An antibody Fv against a DUF5622 domain-containing protein

The starting design is an antibody Fv whose heavy and light chains sit across strands, loops and a helical stretch of a DUF5622 domain-containing protein from Acidilobales. Every structure and binding effect described here is a prediction, and nothing has been measured.

Target: MGDRRNKVVFIFMGKGKGYLKVRLFRKRKEEDPDRVVVLGKVEKPLPGYQVIRLEELEAAVREKLEKA

Starting design: VH: QVQLVQSGAEVKKPGASVKVSCKASGYTSTDYFMSWVRQAPGQGIEWMGWIIPNLGLINYAQKVQGRVTMTTDRSTSTAYMDLRSLRSDDTAVYYCARRYTEIYDSSGYYPITEVWGQGTTVTVSS VL: DVVMTQSPLSLPVTLGQPASISCRSSQSLQDSYGNTYLNWFQQRPGQSPRRLIYKVSNRDSGVPDRFSGSGSGTDFTLKISRVEAEDVGFYYCMQEFQAPYTFGGGTKVEIK

Computed backbone of the complex, before any changes:
């Protein structure tokens, strides 16, 4: 069971591809497939939230998000 | 203004581990990349990885993956880089550096700033 | 991995004269919105690196206006309009477009 105060971040997928809203469970093990959970696709992030570009992510995480 | 102060120089033997600390002084937030790089004597700069403390996201350079752990202690505003199974070619000056992550609808709200630590010399010799 | 190639490796200059450093990336550093993630760093003797320029041409706070960056696609240039004694040291380009982040091999600027 992960941390109840999970963190939400928006991953920029590219122009015309929008963003993924992603929930991160910081206390889950790095190898846990549910540590990074896609909540949905959106056209715009919520104001005040962090945005990370897909290209900056670790390869396994990037590959998971590309399949979402 | 934030300053990053790193731990002192280390001399290690091959096979040992080193843990370098990087303490932020001044006002700080947790929505930043904390990056670690190294510079071997007379050579250029090599990126080792980053951590985003508030998100728990990590990205290790493949050359050190499996030997490195990057952590933070938010109560002390300190980041750590632990490098294990040291080899002579790990001899370098290790730097921490940080920059803010982008925040949606805040262009110009947080200045794009980058701060570097003073460096920590790690010498690995038999 | 994105390879960053700098030239020249050594750049002796006369005080008050211009200096120009070239950097080439093995692929485009531009995202789909047109932002280009190319930075320039200065490392004075015995000091840690200091970012001078981010996103090709934007000077960091406190960086003198004699430093300017330009370029597009894969070809980038750092210029110092009039070299001063404190400009001696190493200069590196660096890409933050994609991980792993990579640096050029460096250019040593020295007064002749």
């Amino acid at each position: 069971m992960g941390d109840r105060r999970n963190k939400v971040v928006f991953i920029f997928m590219g122009k015309g591809k929008g963003y993924l809203k992603v929930r991160l469970f910081r206390k889950r093990k790095e190898e846990d497939p549910d540590r990074v959970v896609v909540l949905g696709k959106v056209e715009k992030p919520l104001p005040g939230y962090q945005v990370i570009r897909l290209e900056e992510l670790e390869a396994a995480v990037r590959e998971k998000l590309e399949k979402a | 203004q934030v300053q990053l102060v790193q731990s002192g120089a280390e001399v290690k033997k091959p096979g040992a581990s080193v843990k370098v600390s990087c303490k932020a002084s001044g006002y700080t937030s947790t929505d930043y990349f904390m990056s670690w790089v190294r510079q071997a004597p007379g050579q250029g700069i090599e990126w080792m990885g980053w951590i985003i403390p508030n998100l728990g996201l990590i990205n290790y350079a493949q050359k050190v993956q499996g030997r490195v752990t990057m952590t933070t202690d938010r109560s002390t505003s300190t980041a750590y880089m632990d490098l294990r199974s040291l080899r002579s070619d790990d001899t370098a000056v290790y730097y921490c550096a940080r920059r803010y992550t982008e925040i949606y609808d805040s262009s110009g709200y947080y200045p794009i700033t980058e701060v570097w630590g003073q460096g920590t010399t790690v010498t690995v010799s038999s | 991995d994105v390879v960053m190639t700098q030239s020249p490796l050594s750049l002796p200059v006369t005080l008050g004269q211009p200096a120009s450093i070239s950097c080439r990336s093995s692929q485009s550093l531009q995202d789909s919105y047109g932002n280009t993630y190319l930075n320039w760093f200065q490392q004075r003797p015995g000091q840690s690196p200091r970012r001078l320029i981010y996103k090709v041409s934007n000077r960091d706070s406190g960086v003198p206006d004699r430093f300017s960056g330009s370029g597009s696609g894969t070809d980038f240039t750092l210029k110092i309009s009039r070299v001063e004694a404190e400009d001696v040291g190493f200069y590196y380009c660096m890409q933050e477009f994609q991980a792993p982040y990579t640096f050029g091999g460096g250019t040593k600027v020295e007064i002749k």

Numbering runs sequentially along each chain, without an antibody numbering scheme. In CDR-H2, heavy I52, L55 and L57 cover a patch containing target V9, L24 and I52. CDR-H3 pairs its backbone with target G48, Y49 and V51. Target E56 forms a salt bridge with heavy R99 and a hydrogen bond with light Y101, and the light chain also engages target F12, K15, R53 and E55. Each mutant is built on the incumbent, the best design so far, and compared with it.

(1) With N to Y at heavy position 59 and D to Q at light position 31, the mutant is predicted to bind far worse. Heavy Y59 lies against target L57 and E58 but gives up the asparagine's hydrogen bond to the target E56 backbone. Light Q31 gains packing against target F12 and R53 and a hydrogen bond to E55, while heavy W50 and light F97 lose their packing with target E56 and E55, respectively. These losses may outweigh the gains, though neither mutation is isolated.

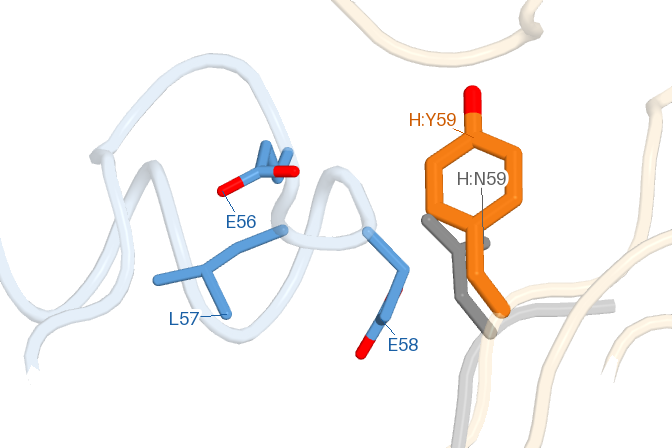
N to Y at heavy position 59 beside target E56, L57 and E58, with the old side chain gray, the new one orange and target residues blue. These views use one predicted model apiece and draw its polar contacts as dashes; only those that persist from model to model count as bonds in the text.

(2) Changing D to E at heavy position 31 improves the modelled interface, and this mutant becomes the incumbent. Both acids rest against target Q50, and heavy I103 loses its contact with target Y49. The longer side chain may fit more comfortably, but the contacts do not explain the gain.

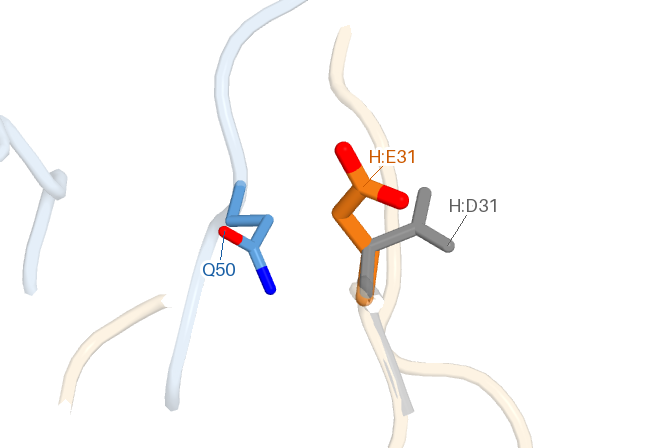
D to E at heavy position 31, with target Q50.

(3) The R to G mutant at heavy position 99 is predicted to bind much more weakly. It cannot be placed reliably on the target. Glycine removes the salt bridge to target E56 and adds flexibility at the base of CDR-H3, either of which could account for the loss.

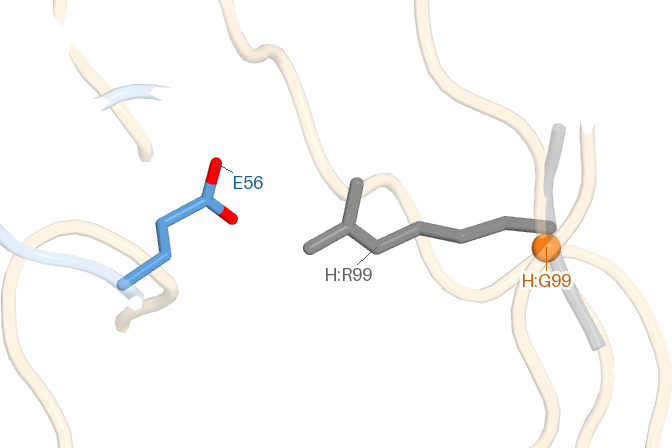
R to G at heavy position 99, laid onto the incumbent's pose near target E56.

(4) With L to W at heavy position 55, the modelled interface deteriorates sharply. Leucine fits against target K7, V9, L24 and Q50, whereas tryptophan leaves V9 and Q50 and reaches target R4, R5, N6 and R26. Despite some new packing elsewhere, heavy N54 loses its hydrogen bond to target Q50 and heavy W50 its contact with target E56. The indole seems too large for the leucine's site.

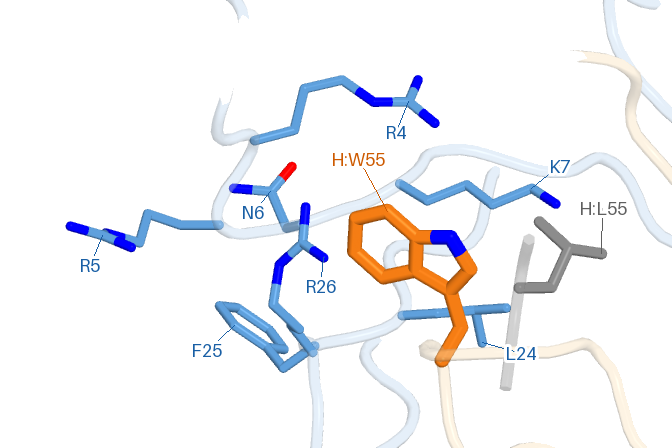
L to W at heavy position 55, among target R4 to K7 and L24 to R26.

(5) Combining Y to T at heavy position 110 with Y to I at light position 33 gives a mutant predicted to bind better, and both mutations are carried forward. Light I33 keeps the tyrosine's contacts with target F12 and K15, so an aliphatic side chain appears sufficient there. Heavy position 110 has no persistent target contact before or after, while heavy F33 now meets target I52. The benefit cannot be assigned to either mutation alone.

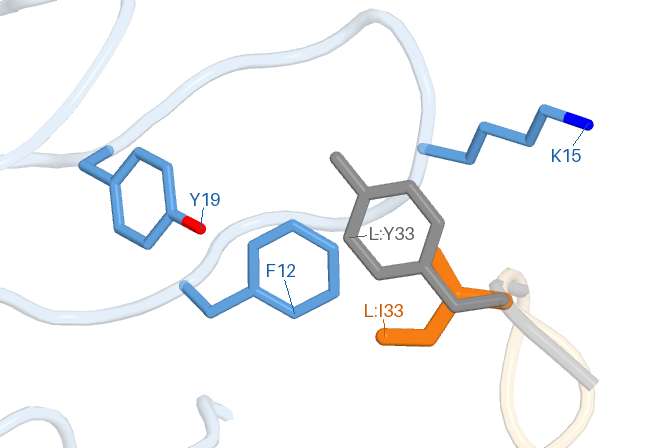
Y to I at light position 33, with target F12, K15 and Y19.

(6) The mutant carrying L to D at heavy position 57 and Y to W at heavy position 104 is predicted to bind far worse. No dependable arrangement of the complex emerges. In the incumbent, heavy L57 touches target L24, and heavy Y104 rests on target P45 while bonding through its backbone to G48 and Y49. A carboxylate against a leucine is a plausible cause, although the larger ring may contribute.

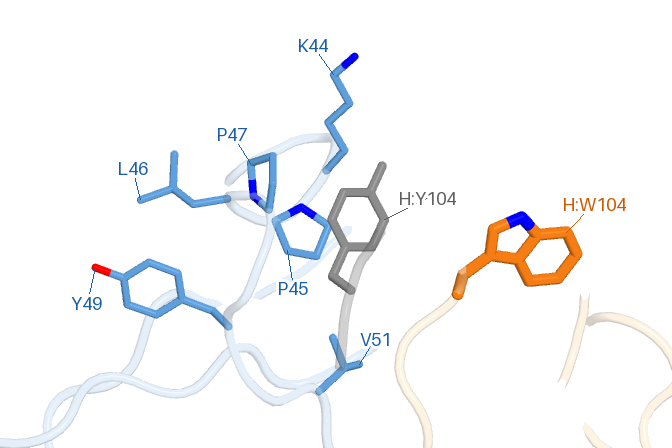
Y to W at heavy position 104, laid onto the incumbent's pose near target P45, P47 and Y49.

(7) After N to H at heavy position 59 and E to V at heavy position 102, the modelled interface deteriorates greatly. Histidine retains the hydrogen bond to the target E56 backbone and adds one to that of E58. Valine keeps the backbone pairing with target V51 but no longer packs against it, and heavy I58 and Y60 lose their hold on target E30. As in the first mutant, a ring at heavy position 59 may disturb its neighbours, but the accompanying mutation leaves this uncertain.

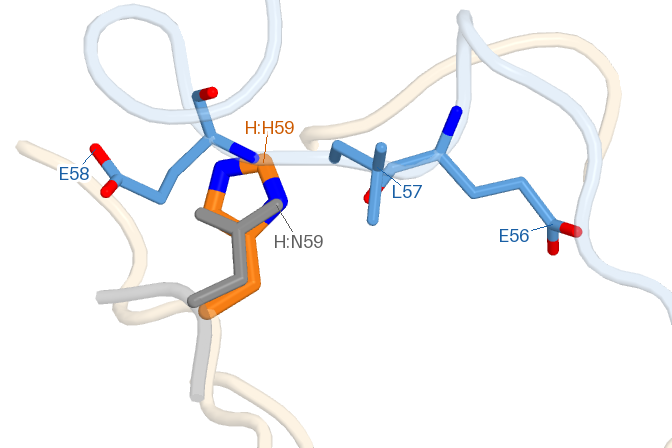
N to H at heavy position 59, with target E56, L57 and E58.

(8) With L to D at heavy position 55, the design is predicted to bind far more weakly. Leucine's packing against target K7, V9 and Q50 gives way to an uncertain placement of the whole Fv. Even with a lysine nearby, stripping water from an acid beside target V9 is probably too costly.

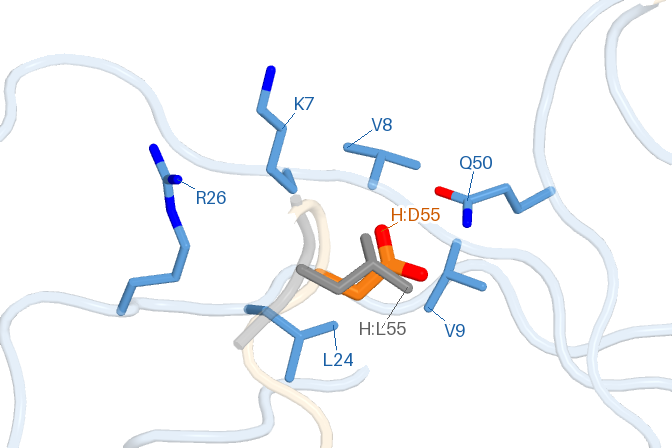
L to D at heavy position 55, overlaid on the incumbent's pose near target K7, V9 and Q50.

(9) Pairing Y to E at heavy position 32 with Y to A at light position 101 yields a mutant predicted to bind much worse. Its position on the target is unresolved. Heavy Y32 only grazes target Q50, whereas light Y101 donates a hydrogen bond to target E56 that alanine cannot supply. That loss is a likely contributor, though the new acid may also do harm.

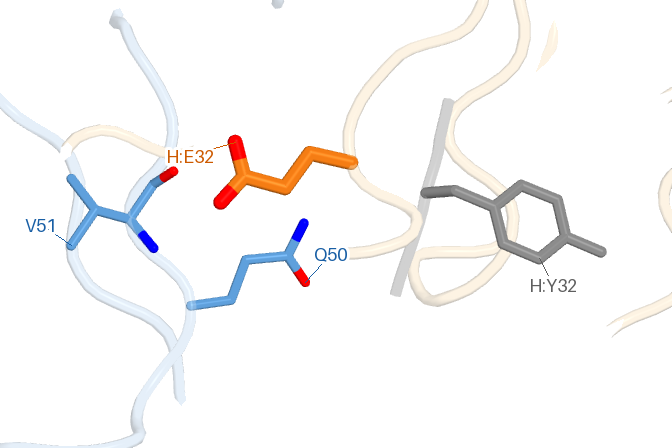
Y to E at heavy position 32, with target Q50 and V51.

(10) The L to R mutant at heavy position 55 is predicted to bind far worse. No reliable complex replaces the one in which leucine meets target K7, V9 and Q50. Arginine would bring positive charge close to target K7. Together with the tryptophan and aspartate results, this suggests a site suited to a moderately sized nonpolar side chain.

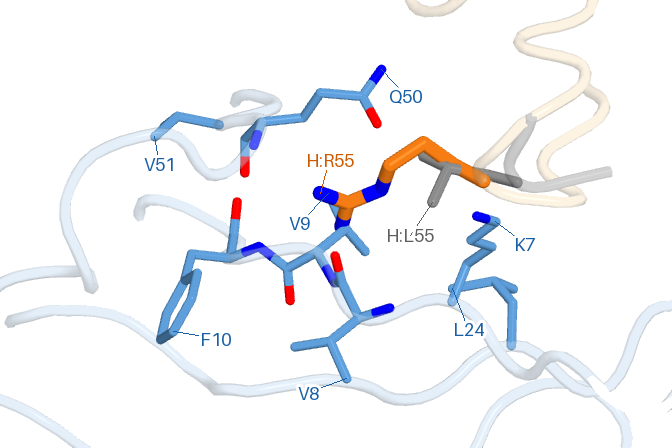
L to R at heavy position 55, overlaid on the incumbent's pose near target K7, V9, L24 and Q50.

(11) With Y to P at heavy position 100 and E to L at light position 96, the mutant is predicted to bind more tightly and becomes the incumbent. Neither residue at heavy position 100 steadily touches the target, and light L96 preserves the backbone hydrogen bond to target R53. The contacts therefore offer no explanation. Proline may stiffen CDR-H3, or leucine may improve packing within the Fv.

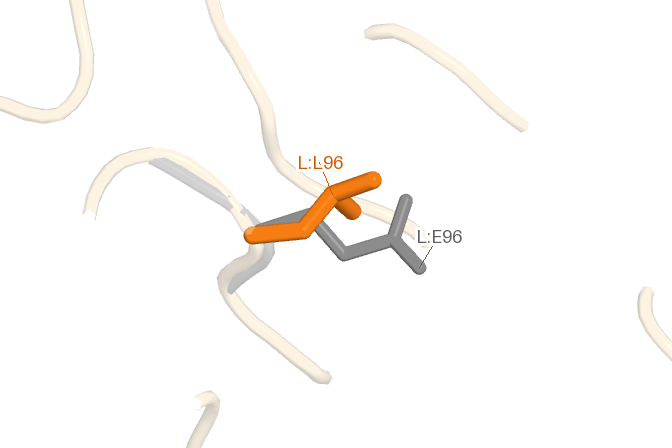
E to L at light position 96, with no target residue near enough to be drawn.

(12) Changing F to Y at light position 97 leaves predicted binding about the same, so the incumbent stays. The backbone hydrogen bond to target R53 persists, as expected of a bond that needs no particular side chain. Added packing against target E55 brings no evident benefit.

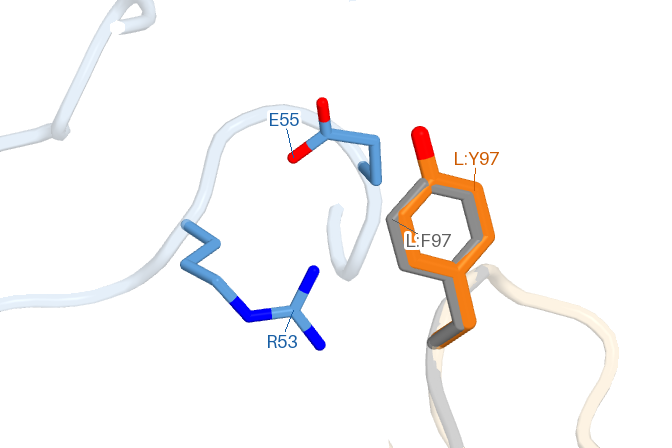
F to Y at light position 97, with target R53 and E55.

(13) On introducing Y to K at heavy position 104 and I to V at light position 33, the modelled interface deteriorates. Both positions keep their contacts, and lysine also reaches target V51. Elsewhere, heavy N54 loses the incumbent's hydrogen bond to the target R5 backbone, and heavy I58 and Y60 lose interactions with target E30. The cost may thus be indirect, and could come from either mutation.

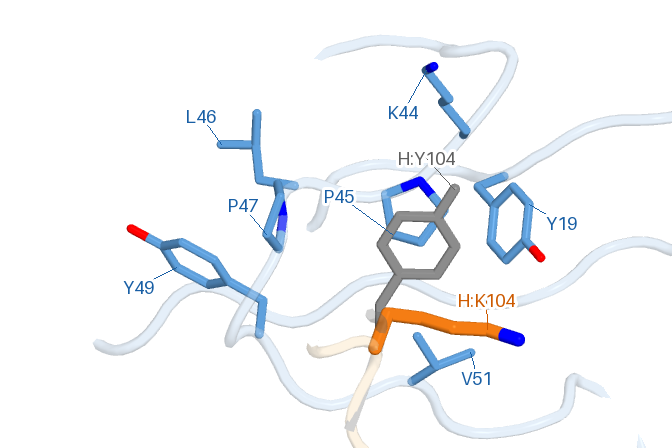
Y to K at heavy position 104, with target P45, Y49 and V51.

(14) The mutant with I to M at light position 33 and Y to E at light position 37 is predicted to bind about as well as the incumbent, which is retained. Light E37 forfeits the tyrosine's hydrogen bond to target R53, but light M33 now lies against that arginine and light D31 forms a salt bridge with it. Light S32 and M33 release target K15, and both touch target F12. Gains and losses appear to cancel.

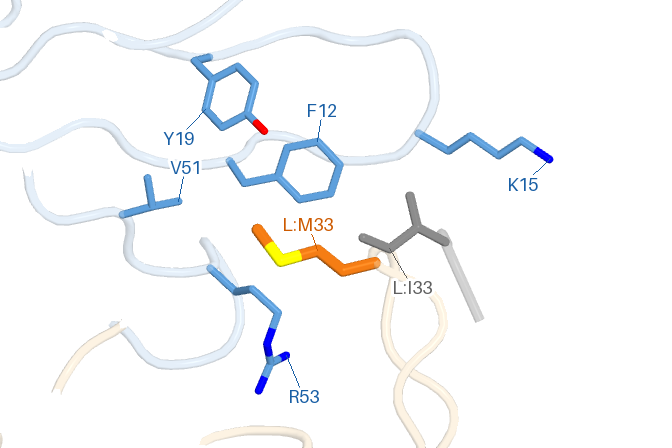
I to M at light position 33, with target F12, K15 and R53.

(15) With Y to L at light position 101, the design is predicted to bind more weakly. Leucine has no hydroxyl to offer target E56 and makes no lasting target contact. Heavy N54 and Q65 also lose hydrogen bonds to target R5 and E58, respectively, and heavy T101 loses packing with target Q50. This single mutation supports the role suspected for the tyrosine in the ninth mutant.

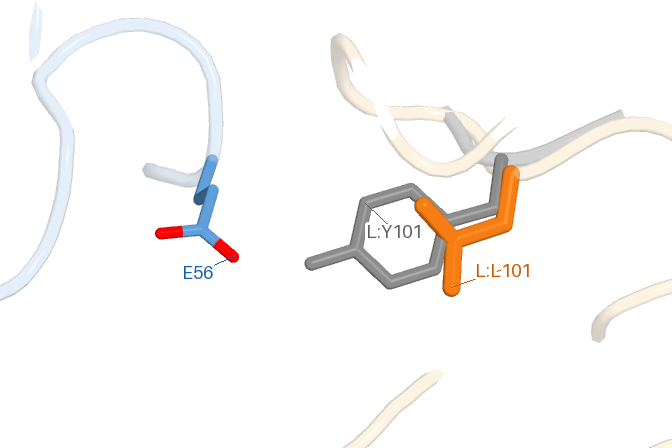
Y to L at light position 101, with target E56.

(16) After I to L at heavy position 103, predicted binding is essentially unchanged, and isoleucine is kept. Leucine holds target Q50 but leaves G48, while heavy Y104 gains contacts with target K44 and V51. This stretch seems to accommodate either isomer.

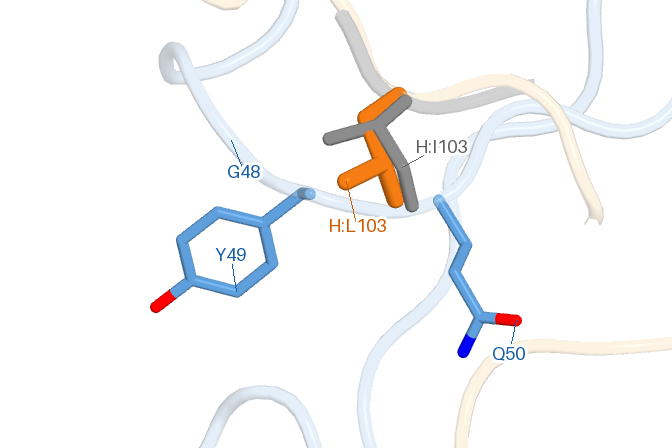
I to L at heavy position 103, with target G48, Y49 and Q50.

(17) The L to V mutant at heavy position 57 is predicted to bind worse. Valine still touches target L24, but heavy F33 parts from target I52, heavy I58 from target E30, and heavy N54 loses its bond to the target R5 backbone. The shorter, beta-branched side chain may alter how CDR-H2 sits.

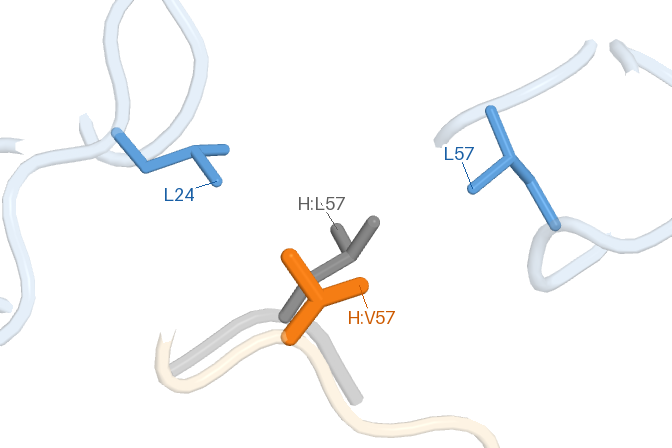
L to V at heavy position 57, with target L24 and L57.

The best design overall is the eleventh mutant, which has a confidently modelled interface and is predicted to bind far better than the start. It carries D to E at position 31, Y to P at 100 and Y to T at 110 in the heavy chain, with Y to I at position 33 and E to L at 96 in the light chain.

Final design: VH: QVQLVQSGAEVKKPGASVKVSCKASGYTSTEYFMSWVRQAPGQGIEWMGWIIPNLGLINYAQKVQGRVTMTTDRSTSTAYMDLRSLRSDDTAVYYCARRPTEIYDSSGYTPITEVWGQGTTVTVSS VL: DVVMTQSPLSLPVTLGQPASISCRSSQSLQDSIGNTYLNWFQQRPGQSPRRLIYKVSNRDSGVPDRFSGSGSGTDFTLKISRVEAEDVGFYYCMQLFQAPYTFGGGTKVEIK

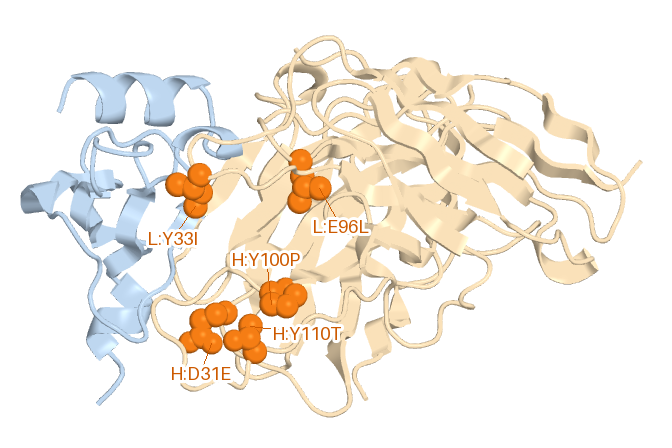
The final complex, with the target pale blue, the binder pale orange and side chains that differ from the start as orange spheres.

Against this target, the predictions favor surrounding target E56 with a positive charge at heavy R99, a hydroxyl at light Y101 and, less certainly, a small amide at heavy N59. They favor leucine at heavy positions 55 and 57, against target V9 and L24, and the best design preserves the backbone pairing of CDR-H3 with target G48, Y49 and V51. There is more latitude at heavy position 103, at light position 97 and in CDR-L1, where a nonpolar side chain at light position 33 covers target F12. The predicted gains accompany mutations that change few direct contacts and leave these anchors intact. The changes to avoid, by the same predictions, are charge or extra bulk at heavy position 55, a shorter side chain at heavy position 57, and removal of the polar partners of target E56.